The target was a bacterial protein containing an inosine/uridine-preferring nucleoside hydrolase domain. Its site combined hydrophobic side chains with acidic residues and accessible backbone groups, spread over helices and loops. The binder was a 79-residue minibinder. All structures and binding effects described here were inferred by computation, and none was observed experimentally.

Target sequence: MRSGSGGSSRRCCAGRWIAAGMAVIALATCSAGPDSASGGSEGRPPTTSPSSDDAAAQEASSGPGVIIDTDFSLWWDDATAIGMANILERRGEIRLLGLVTDVPNASAVAAIDAINTTYGNADIPLGAMAGSANDTFPHGYTDELISRLPHSVEHSDDVPEAIALYRRLLAAEADHSVTIVAIGSYTNLARLLDSQPDNASDLDGRELIATKVERLVIMDGLFPAGGAALTNQEIDPEAAHAVVTGDWPTPIAWVDGFAGIQTIVGETLCADAPSEHPMRIVYEELFSCAPPGDGNWDAPTLLYAIDDLESTFEELGRGGAAVINTSGGLSWQPSSSRSNDVYVHVADQQALNQRIEELLVAD

Starting binder sequence: MKFFKGMDYKSFPRLTRLYFRVLLASGEENPEFSEEEFYERFREAGLKKGYTEEQIRDIFDRNFAYFEGYKIYLKFKRQ

Predicted starting complex, target first:
Amino acid sequence: MRSGSGGSSRRCCAGRWIAAGMAVIALATCSAGPDSASGGSEGRPPTTSPSSDDAAAQEASSGPGVIIDTDFSLWWDDATAIGMANILERRGEIRLLGLVTDVPNASAVAAIDAINTTYGNADIPLGAMAGSANDTFPHGYTDELISRLPHSVEHSDDVPEAIALYRRLLAAEADHSVTIVAIGSYTNLARLLDSQPDNASDLDGRELIATKVERLVIMDGLFPAGGAALTNQEIDPEAAHAVVTGDWPTPIAWVDGFAGIQTIVGETLCADAPSEHPMRIVYEELFSCAPPGDGNWDAPTLLYAIDDLESTFEELGRGGAAVINTSGGLSWQPSSSRSNDVYVHVADQQALNQRIEELLVAD
Amino acid sequence: MKFFKGMDYKSFPRLTRLYFRVLLASGEENPEFSEEEFYERFREAGLKKGYTEEQIRDIFDRNFAYFEGYKIYLKFKRQ
Repeated sequence: MRSGSGGSSRRCCAGRWIAAGMAVIALATCSAGPDSASGGSEGRPPTTSPSSDDAAAQEASSGPGVIIDTDFSLWWDDATAIGMANILERRGEIRLLGLVTDVPNASAVAAIDAINTTYGNADIPLGAMAGSANDTFPHGYTDELISRLPHSVEHSDDVPEAIALYRRLLAAEADHSVTIVAIGSYTNLARLLDSQPDNASDLDGRELIATKVERLVIMDGLFPAGGAALTNQEIDPEAAHAVVTGDWPTPIAWVDGFAGIQTIVGETLCADAPSEHPMRIVYEELFSCAPPGDGNWDAPTLLYAIDDLESTFEELGRGGAAVINTSGGLSWQPSSSRSNDVYVHVADQQALNQRIEELLVAD
Repeated sequence: MKFFKGMDYKSFPRLTRLYFRVLLASGEENPEFSEEEFYERFREAGLKKGYTEEQIRDIFDRNFAYFEGYKIYLKFKRQ
């Protein structure tokens, strides 16, 4: 029995929650992610001269390999995460291997291409969810980005299907070297898990993930207690069920909704970025650049995924895993089979916000 | 997809933004705030900005997990 149908007008009221109240003061053991400026030096220095672009980021001398899986088109924080990922790629702090869209939008890949092109990263592979040509998901701010910024991708048919791209990218990487940053729906994750051998790899999806992926990082949940499903789960509940209950073959880190609503950022974007800055275009289209105070779920998720996190994030819940609860959302339960999963809260909100603000306006 | 039934693409994120601002303000003012108090505050703010009753109810219901989770979180932090 579920609330929310028929009796929809009876749900009211909850108190104020300010970022100041969420200070979980424990510098936990970290996972991957930025803490101080190492500058992506673990690889080798780039060996190619950049012309006007960052061709050096194509070499095997860069930071961790990242694939972003996004419901980009409607939400401001997906856009900010993509912009930040481009800056991190330019700085050699990550290797942005590719981006895939996970909602059926025909033009979102063109807008992502416009963002990437603006940052000199037009060669980053893009993929679109199967069914994107049906164009049943809103365009949001993507039309404004496409109209104002140069791009060479025009339509979801101009790029590989998301699973074909996933399999190609994973097959090309070293074992246990890829982090998947899932900031949208579960549709691609479920299909990847269930995918069959193809020209990219003789491995099925489960074995390919187990071999190539170091960790899956998901934006979802309100841990530990949970509640009803959040937006990312609700976009495709059957896919979410398949991933959560399907024994995903790597550790999963969950950057949950508490991190997002506490991370109030975007203050400097409309003040300091030029008018053609892609993230400023998004904020103007959605909000007329009204003064910011907005939660951001996807930016912390990206930064956790690439950061060692000793000083910024707190990992919690080892010895447990996410489960689908009786309200339909995600809760945390003990698990003997998933001993390396975590959920993640923010340990140093000021440091996180400052890092995000700097990356949002960077050029 | 029923997410967007009866709402244009700009109204959805704008009203969601308003929801979270009202939620956070309500918790700061009174950690023991009621569901009825929060809904009425959100509804009043949404109507003032020109949204319909149906749009306001839709966004409230979609984000109800955040209200529930935030109440649990506030209770946990006070222990």

In the starting model, the binder's N-terminal loop lay against target L74, F137 and P138. Its first helix ran past target W75, E285, F287 and D294, and its third helix met target L230, F258, I261 and W297. Each variant was made from, and compared with, the best design up to that point, called the template. All substitutions were in the binder.

The Y70N substitution sent computed binding sharply down, and the template was kept. Binder Y70, in the third helix, had only grazed target F258, yet with asparagine the complex could not be modelled reliably. That light contact did not account for so large an effect, although a small polar amide may have been a poor replacement for an aromatic ring near this hydrophobic surface.

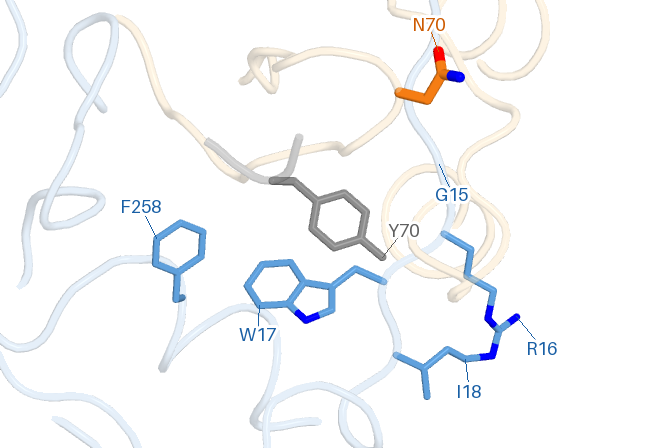
Y70N laid onto the template's pose near target F258 and W17, with the old side chain in gray, the new one in orange and target residues in blue. Only one of the repeated predictions is pictured each time, with dashes for its possible hydrogen bonds; the text goes by what most predictions agree on, which may be fewer bonds.

With L23Q, computed binding went down, and the variant was set aside. Binder L23, in the first helix, had made no persistent contact with the target, while glutamine brushed target I261 in a shifted pose. No contact of the leucine explained the decline; its hydrophobic side chain may instead have supported the binder's own fold.

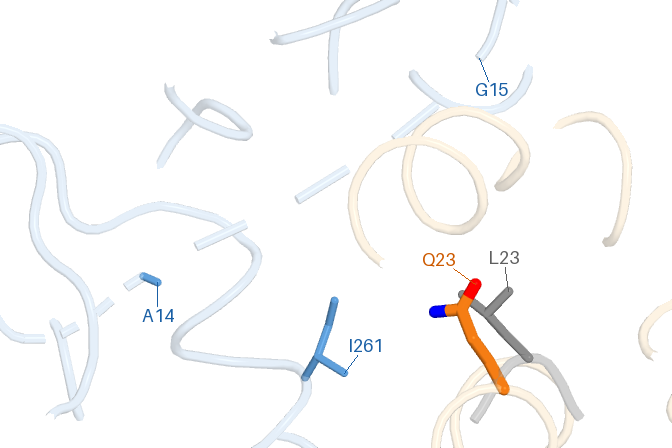
L23Q with target I261, A14 and G15.

A25L raised computed binding and became the template. Neither alanine nor leucine at this first-helix position touched the target consistently. The pose shifted and binder F3 lost its contact with target E234, but these changes left the gain unexplained, and any benefit of the larger side chain was presumably indirect.

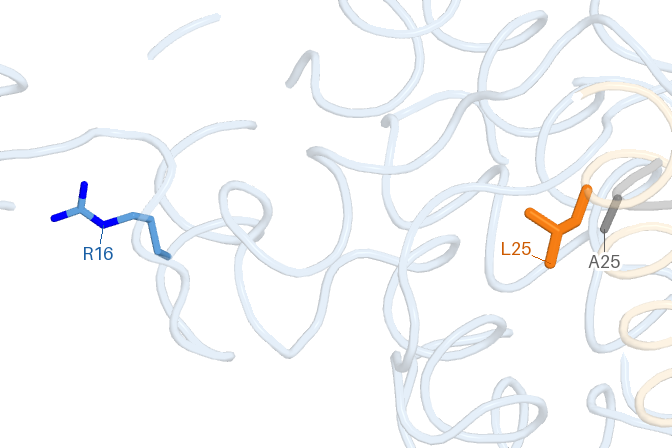
A25L with target R16.

Computed binding fell steeply for R14F, which was discarded. Binder R14, in the first helix, had hydrogen-bonded to the backbone of target E285 and L286 and rested against F287. Phenylalanine lay against L286 and F287, and binder P13 reached the same two residues as the pose moved. A phenyl ring cannot donate hydrogen bonds, however, and the added nonpolar contact apparently did not make up for their loss.

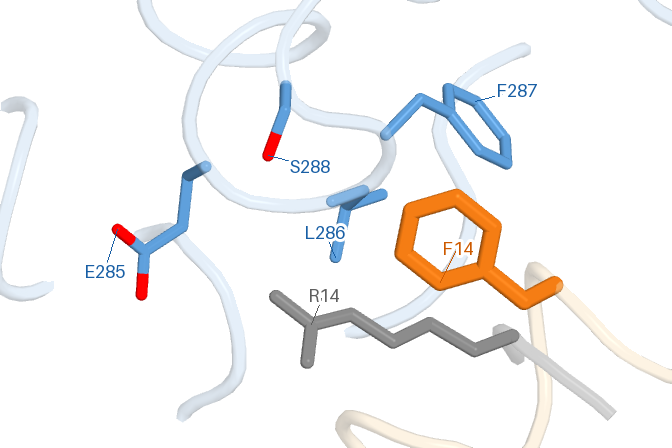
R14F with target E285, L286, F287 and S288.

Combining F4L, R14V and F20R also drove computed binding far down, leaving the template in place. In the template, binder F4 had touched target L74, F137 and P138, R14 had supplied its backbone hydrogen bonds, and F20 had lain against target I261 and W297. The variant had no dependable placement on the target. Removing the R14 donor group and putting a charge beside hydrophobic residues were both plausible causes, but the three effects could not be separated.

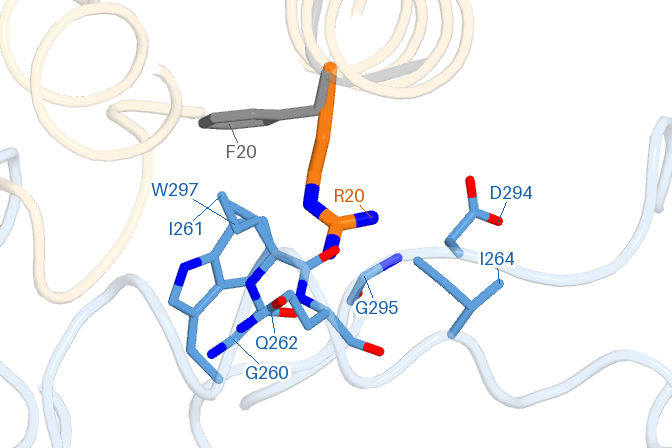
F20R laid onto the template's pose, with target I261, D294 and W297 among the residues drawn.

R14K lowered computed binding and was not retained. Lysine kept the positive charge and touched target L286, but made neither backbone hydrogen bond. In the shifted pose, binder R21 gained a hydrogen bond to the backbone of target P292, and binder P13 left target W75. Together with R14F, this suggested that position 14 depended on the reach and multiple donors of arginine's guanidinium group, which neither charge nor bulk alone replaced.

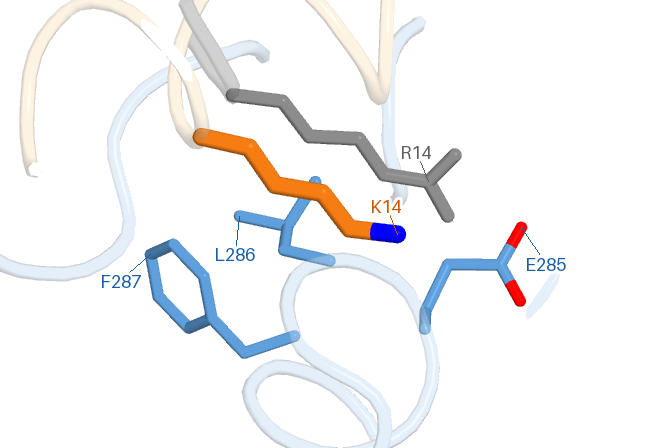
R14K with target E285, L286 and F287.

For the variant carrying L24F, Y66H and Y70F, computed binding dropped markedly, and the template stood. Binder L24 had contacted target I261 and I264, whereas phenylalanine only skimmed I261. Binder Y66 had sat among target L222, L230, G257 and I261 while hydrogen-bonding to W297; the shorter histidine retained only L230 and I261. Position 70 touched I261 with either ring, and binder M1 gained target P138 as the pose changed. The losses centred on positions 24 and 66, though no single substitution could be held responsible.

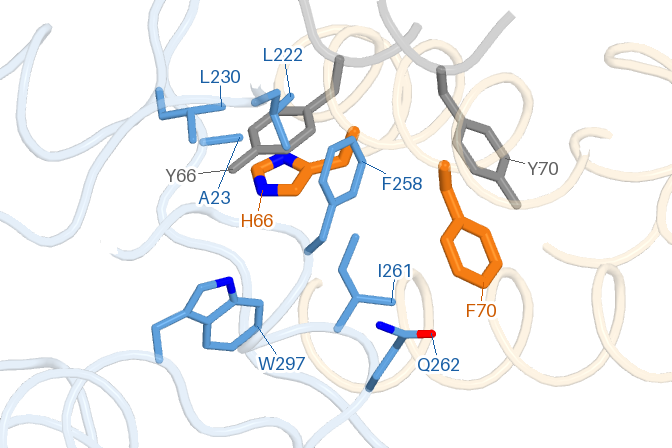
Y66H and Y70F with target L222, L230, F258, I261 and W297.

F4N left computed binding about level and was not adopted. The phenylalanine, in the binder's N-terminal loop, had lain against target L74, F137 and P138, while asparagine made no lasting contact in the altered pose. These hydrophobic contacts therefore seemed dispensable, which also made F4L a less likely cause of the earlier decline with R14V and F20R.

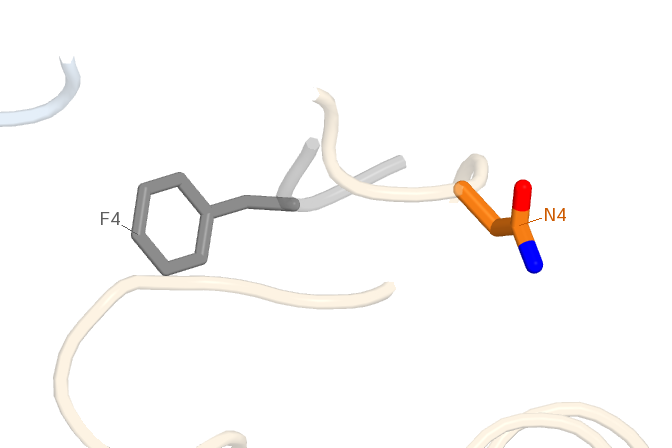
F4N, with the old binder laid onto the new pose and no target residue near enough to draw.

Computed binding was likewise little changed by F3V, so the template remained. Binder F3 had touched target T231, and the smaller valine had no regular partner once the pose shifted. This loop contact, too, appeared to contribute little.

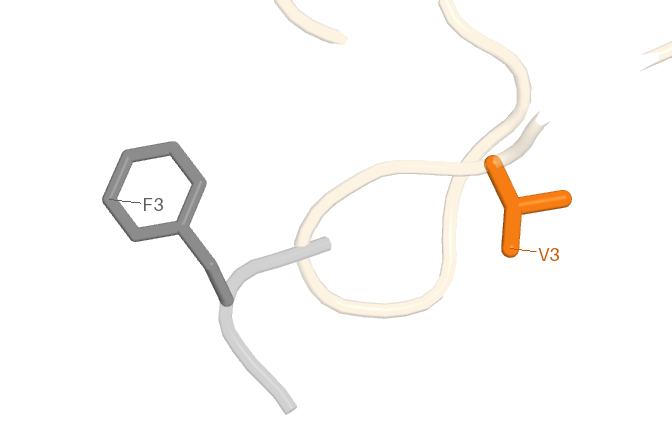
F3V, with the old binder laid onto the new pose and no target residue within drawing range.

K10H brought a large fall in computed binding and was rejected. Binder K10, in the first helix, had rested against target E285 and formed a salt bridge with it. With histidine, no trustworthy arrangement of the complex emerged. Histidine is shorter and mostly uncharged at neutral pH, so loss of the ion pair was the likely explanation.

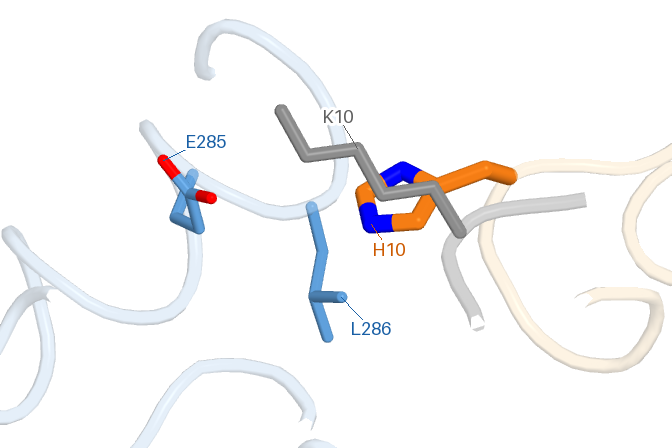
K10H laid onto the template's pose beside target E285 and L286.

Computed binding went up with P13I, and this variant became the template. Proline had touched only target W75, whereas isoleucine reached W75, W76 and F287. In the adjusted pose, binder Y9 gave up a hydrogen bond to target E285 for one to the backbone of L74, whose residue it now also leaned on, and binder R14 lost contact with F287. The branched hydrophobic side chain probably filled this aromatic patch better, and replacing proline may also have steadied the first helix.

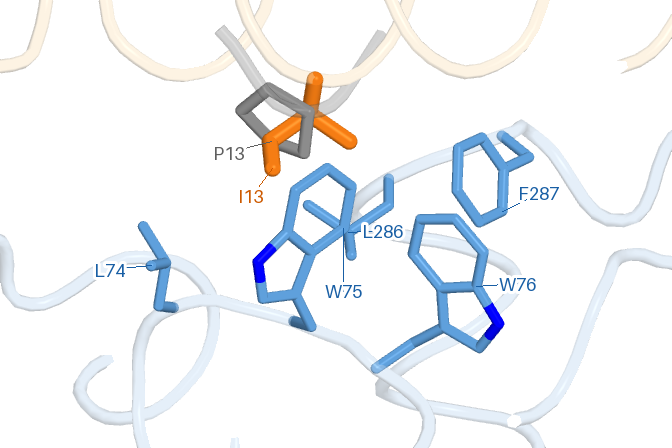
P13I with target L74, W75, W76, L286 and F287.

Together, M1L, G6F and E28Q increased computed binding, and all three were carried forward. Binder M1 had touched target F137, and leucine added P138. Positions 6, in the loop, and 28, in the first helix, had no sustained target contact before or after. As the pose shifted, binder I13 gained target L74, and binder R21 gained a salt bridge with target D294 and a hydrogen bond to the backbone of G293, while binder I72 lost target A225. These new interactions may have underlain the gain, which could not be assigned to any one substitution.

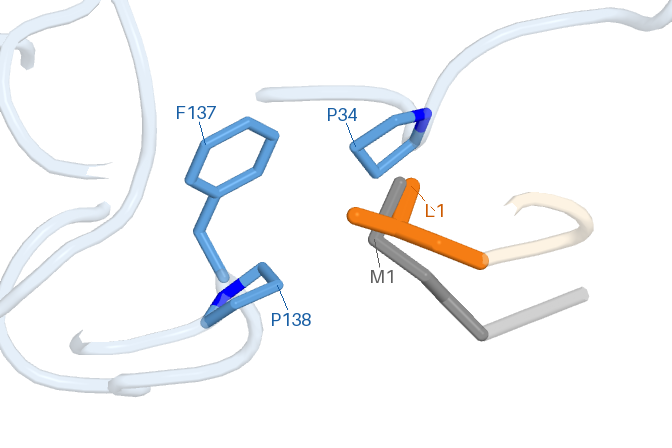
M1L, with the old binder laid onto the new pose, near target F137 and P138.

On its own, Y70F moved computed binding neither clearly up nor down, and tyrosine was retained. By this stage binder Y70 lay against target F258, I261 and Q262 and hydrogen-bonded to Q262. Phenylalanine preserved the packing without the hydrogen bond, and binder L23 lost target I261 in the shifted pose. Set beside Y70N, this suggested that the ring mattered more than the hydroxyl. It also pointed toward L24F or Y66H in the earlier combined variant, although that had used a different template.

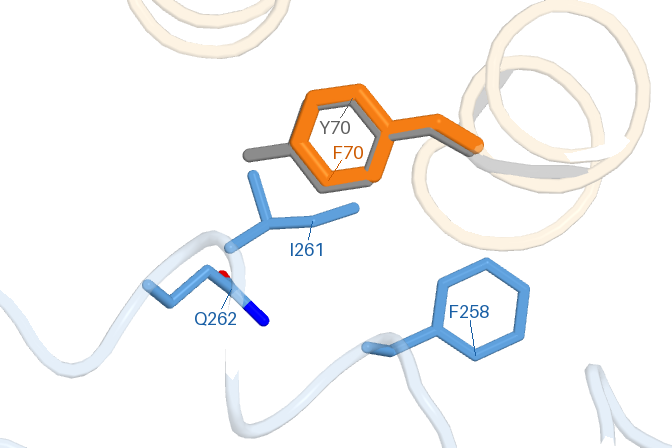
Y70F with target F258, I261 and Q262.

Y9V gave much the same computed binding as the template and was not taken further. Binder Y9, in the first helix, had hydrogen-bonded to the backbone of target L74 and contacted L74, G140 and L286. Valine touched only target P138, while the pose changed and binder R14 regained target F287. Either the tyrosine's contacts contributed little or the rearrangement offset their loss.

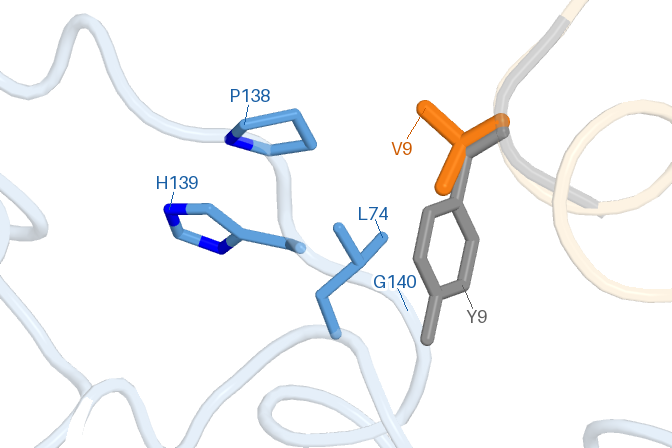
Y9V, with the old binder laid onto the new pose, near target L74, P138, H139 and G140.

With K75R, computed binding held roughly steady, and the template was unchanged. Neither basic side chain at this position in the binder's third helix engaged the target consistently, in keeping with a neutral exchange. The pose moved, and binder F3 and L23 lost target L74 and I261, respectively, without evident cost.

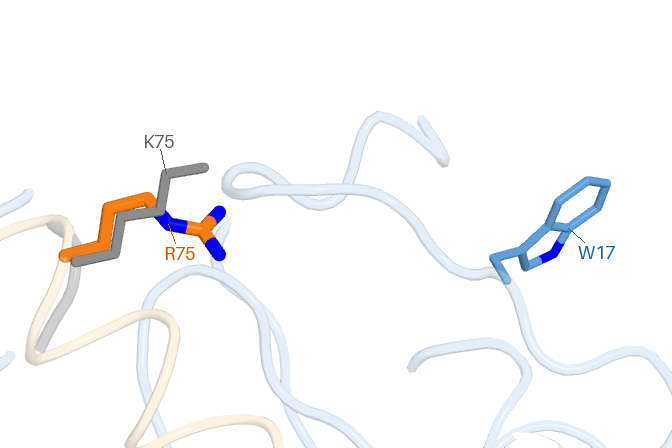
K75R with target W17.

The best design overall carried M1L, G6F, P13I, A25L and E28Q. Its computed binding was far above that of the starting design, and its interface was modelled with confidence.

Final binder sequence: LKFFKFMDYKSFIRLTRLYFRVLLLSGQENPEFSEEEFYERFREAGLKKGYTEEQIRDIFDRNFAYFEGYKIYLKFKRQ

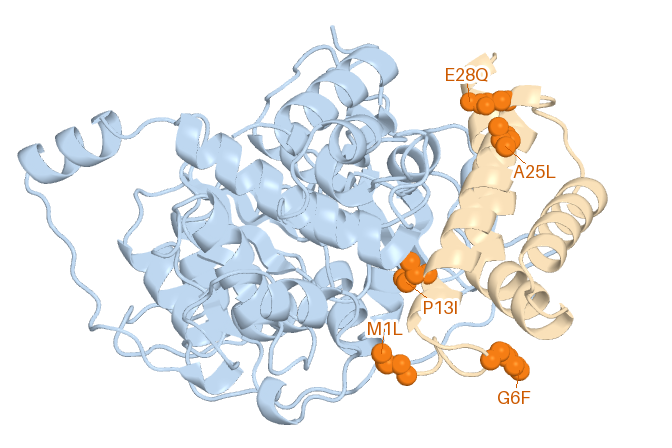
The whole final complex, with the target in pale blue, the binder in pale orange and side chains that differ from the start as orange spheres.

Overall, the predictions favored a first helix with lysine at position 10 to pair with target E285, arginine at 14 to bond to the backbone of target E285 and L286, and a branched hydrophobic residue at 13 against target W75, W76 and F287. In the third helix, they favored an aromatic ring at 70 beside target F258 and I261. The final model also placed binder R17 and R21 against target D294, and binder F20, L24 and Y66 around target I261, although none of these was tested alone. Binder Y73 and K77 extended the interface to target H345, with K77 also pairing with E314. Positions 3, 4, 9 and 75 each tolerated the single substitution tried, while leucine was preferred at 23 and 25 for reasons the contacts did not reveal. The predictions argued against giving up the charge at position 10, the arginine at 14 or the ring at 70, and against glutamine at 23.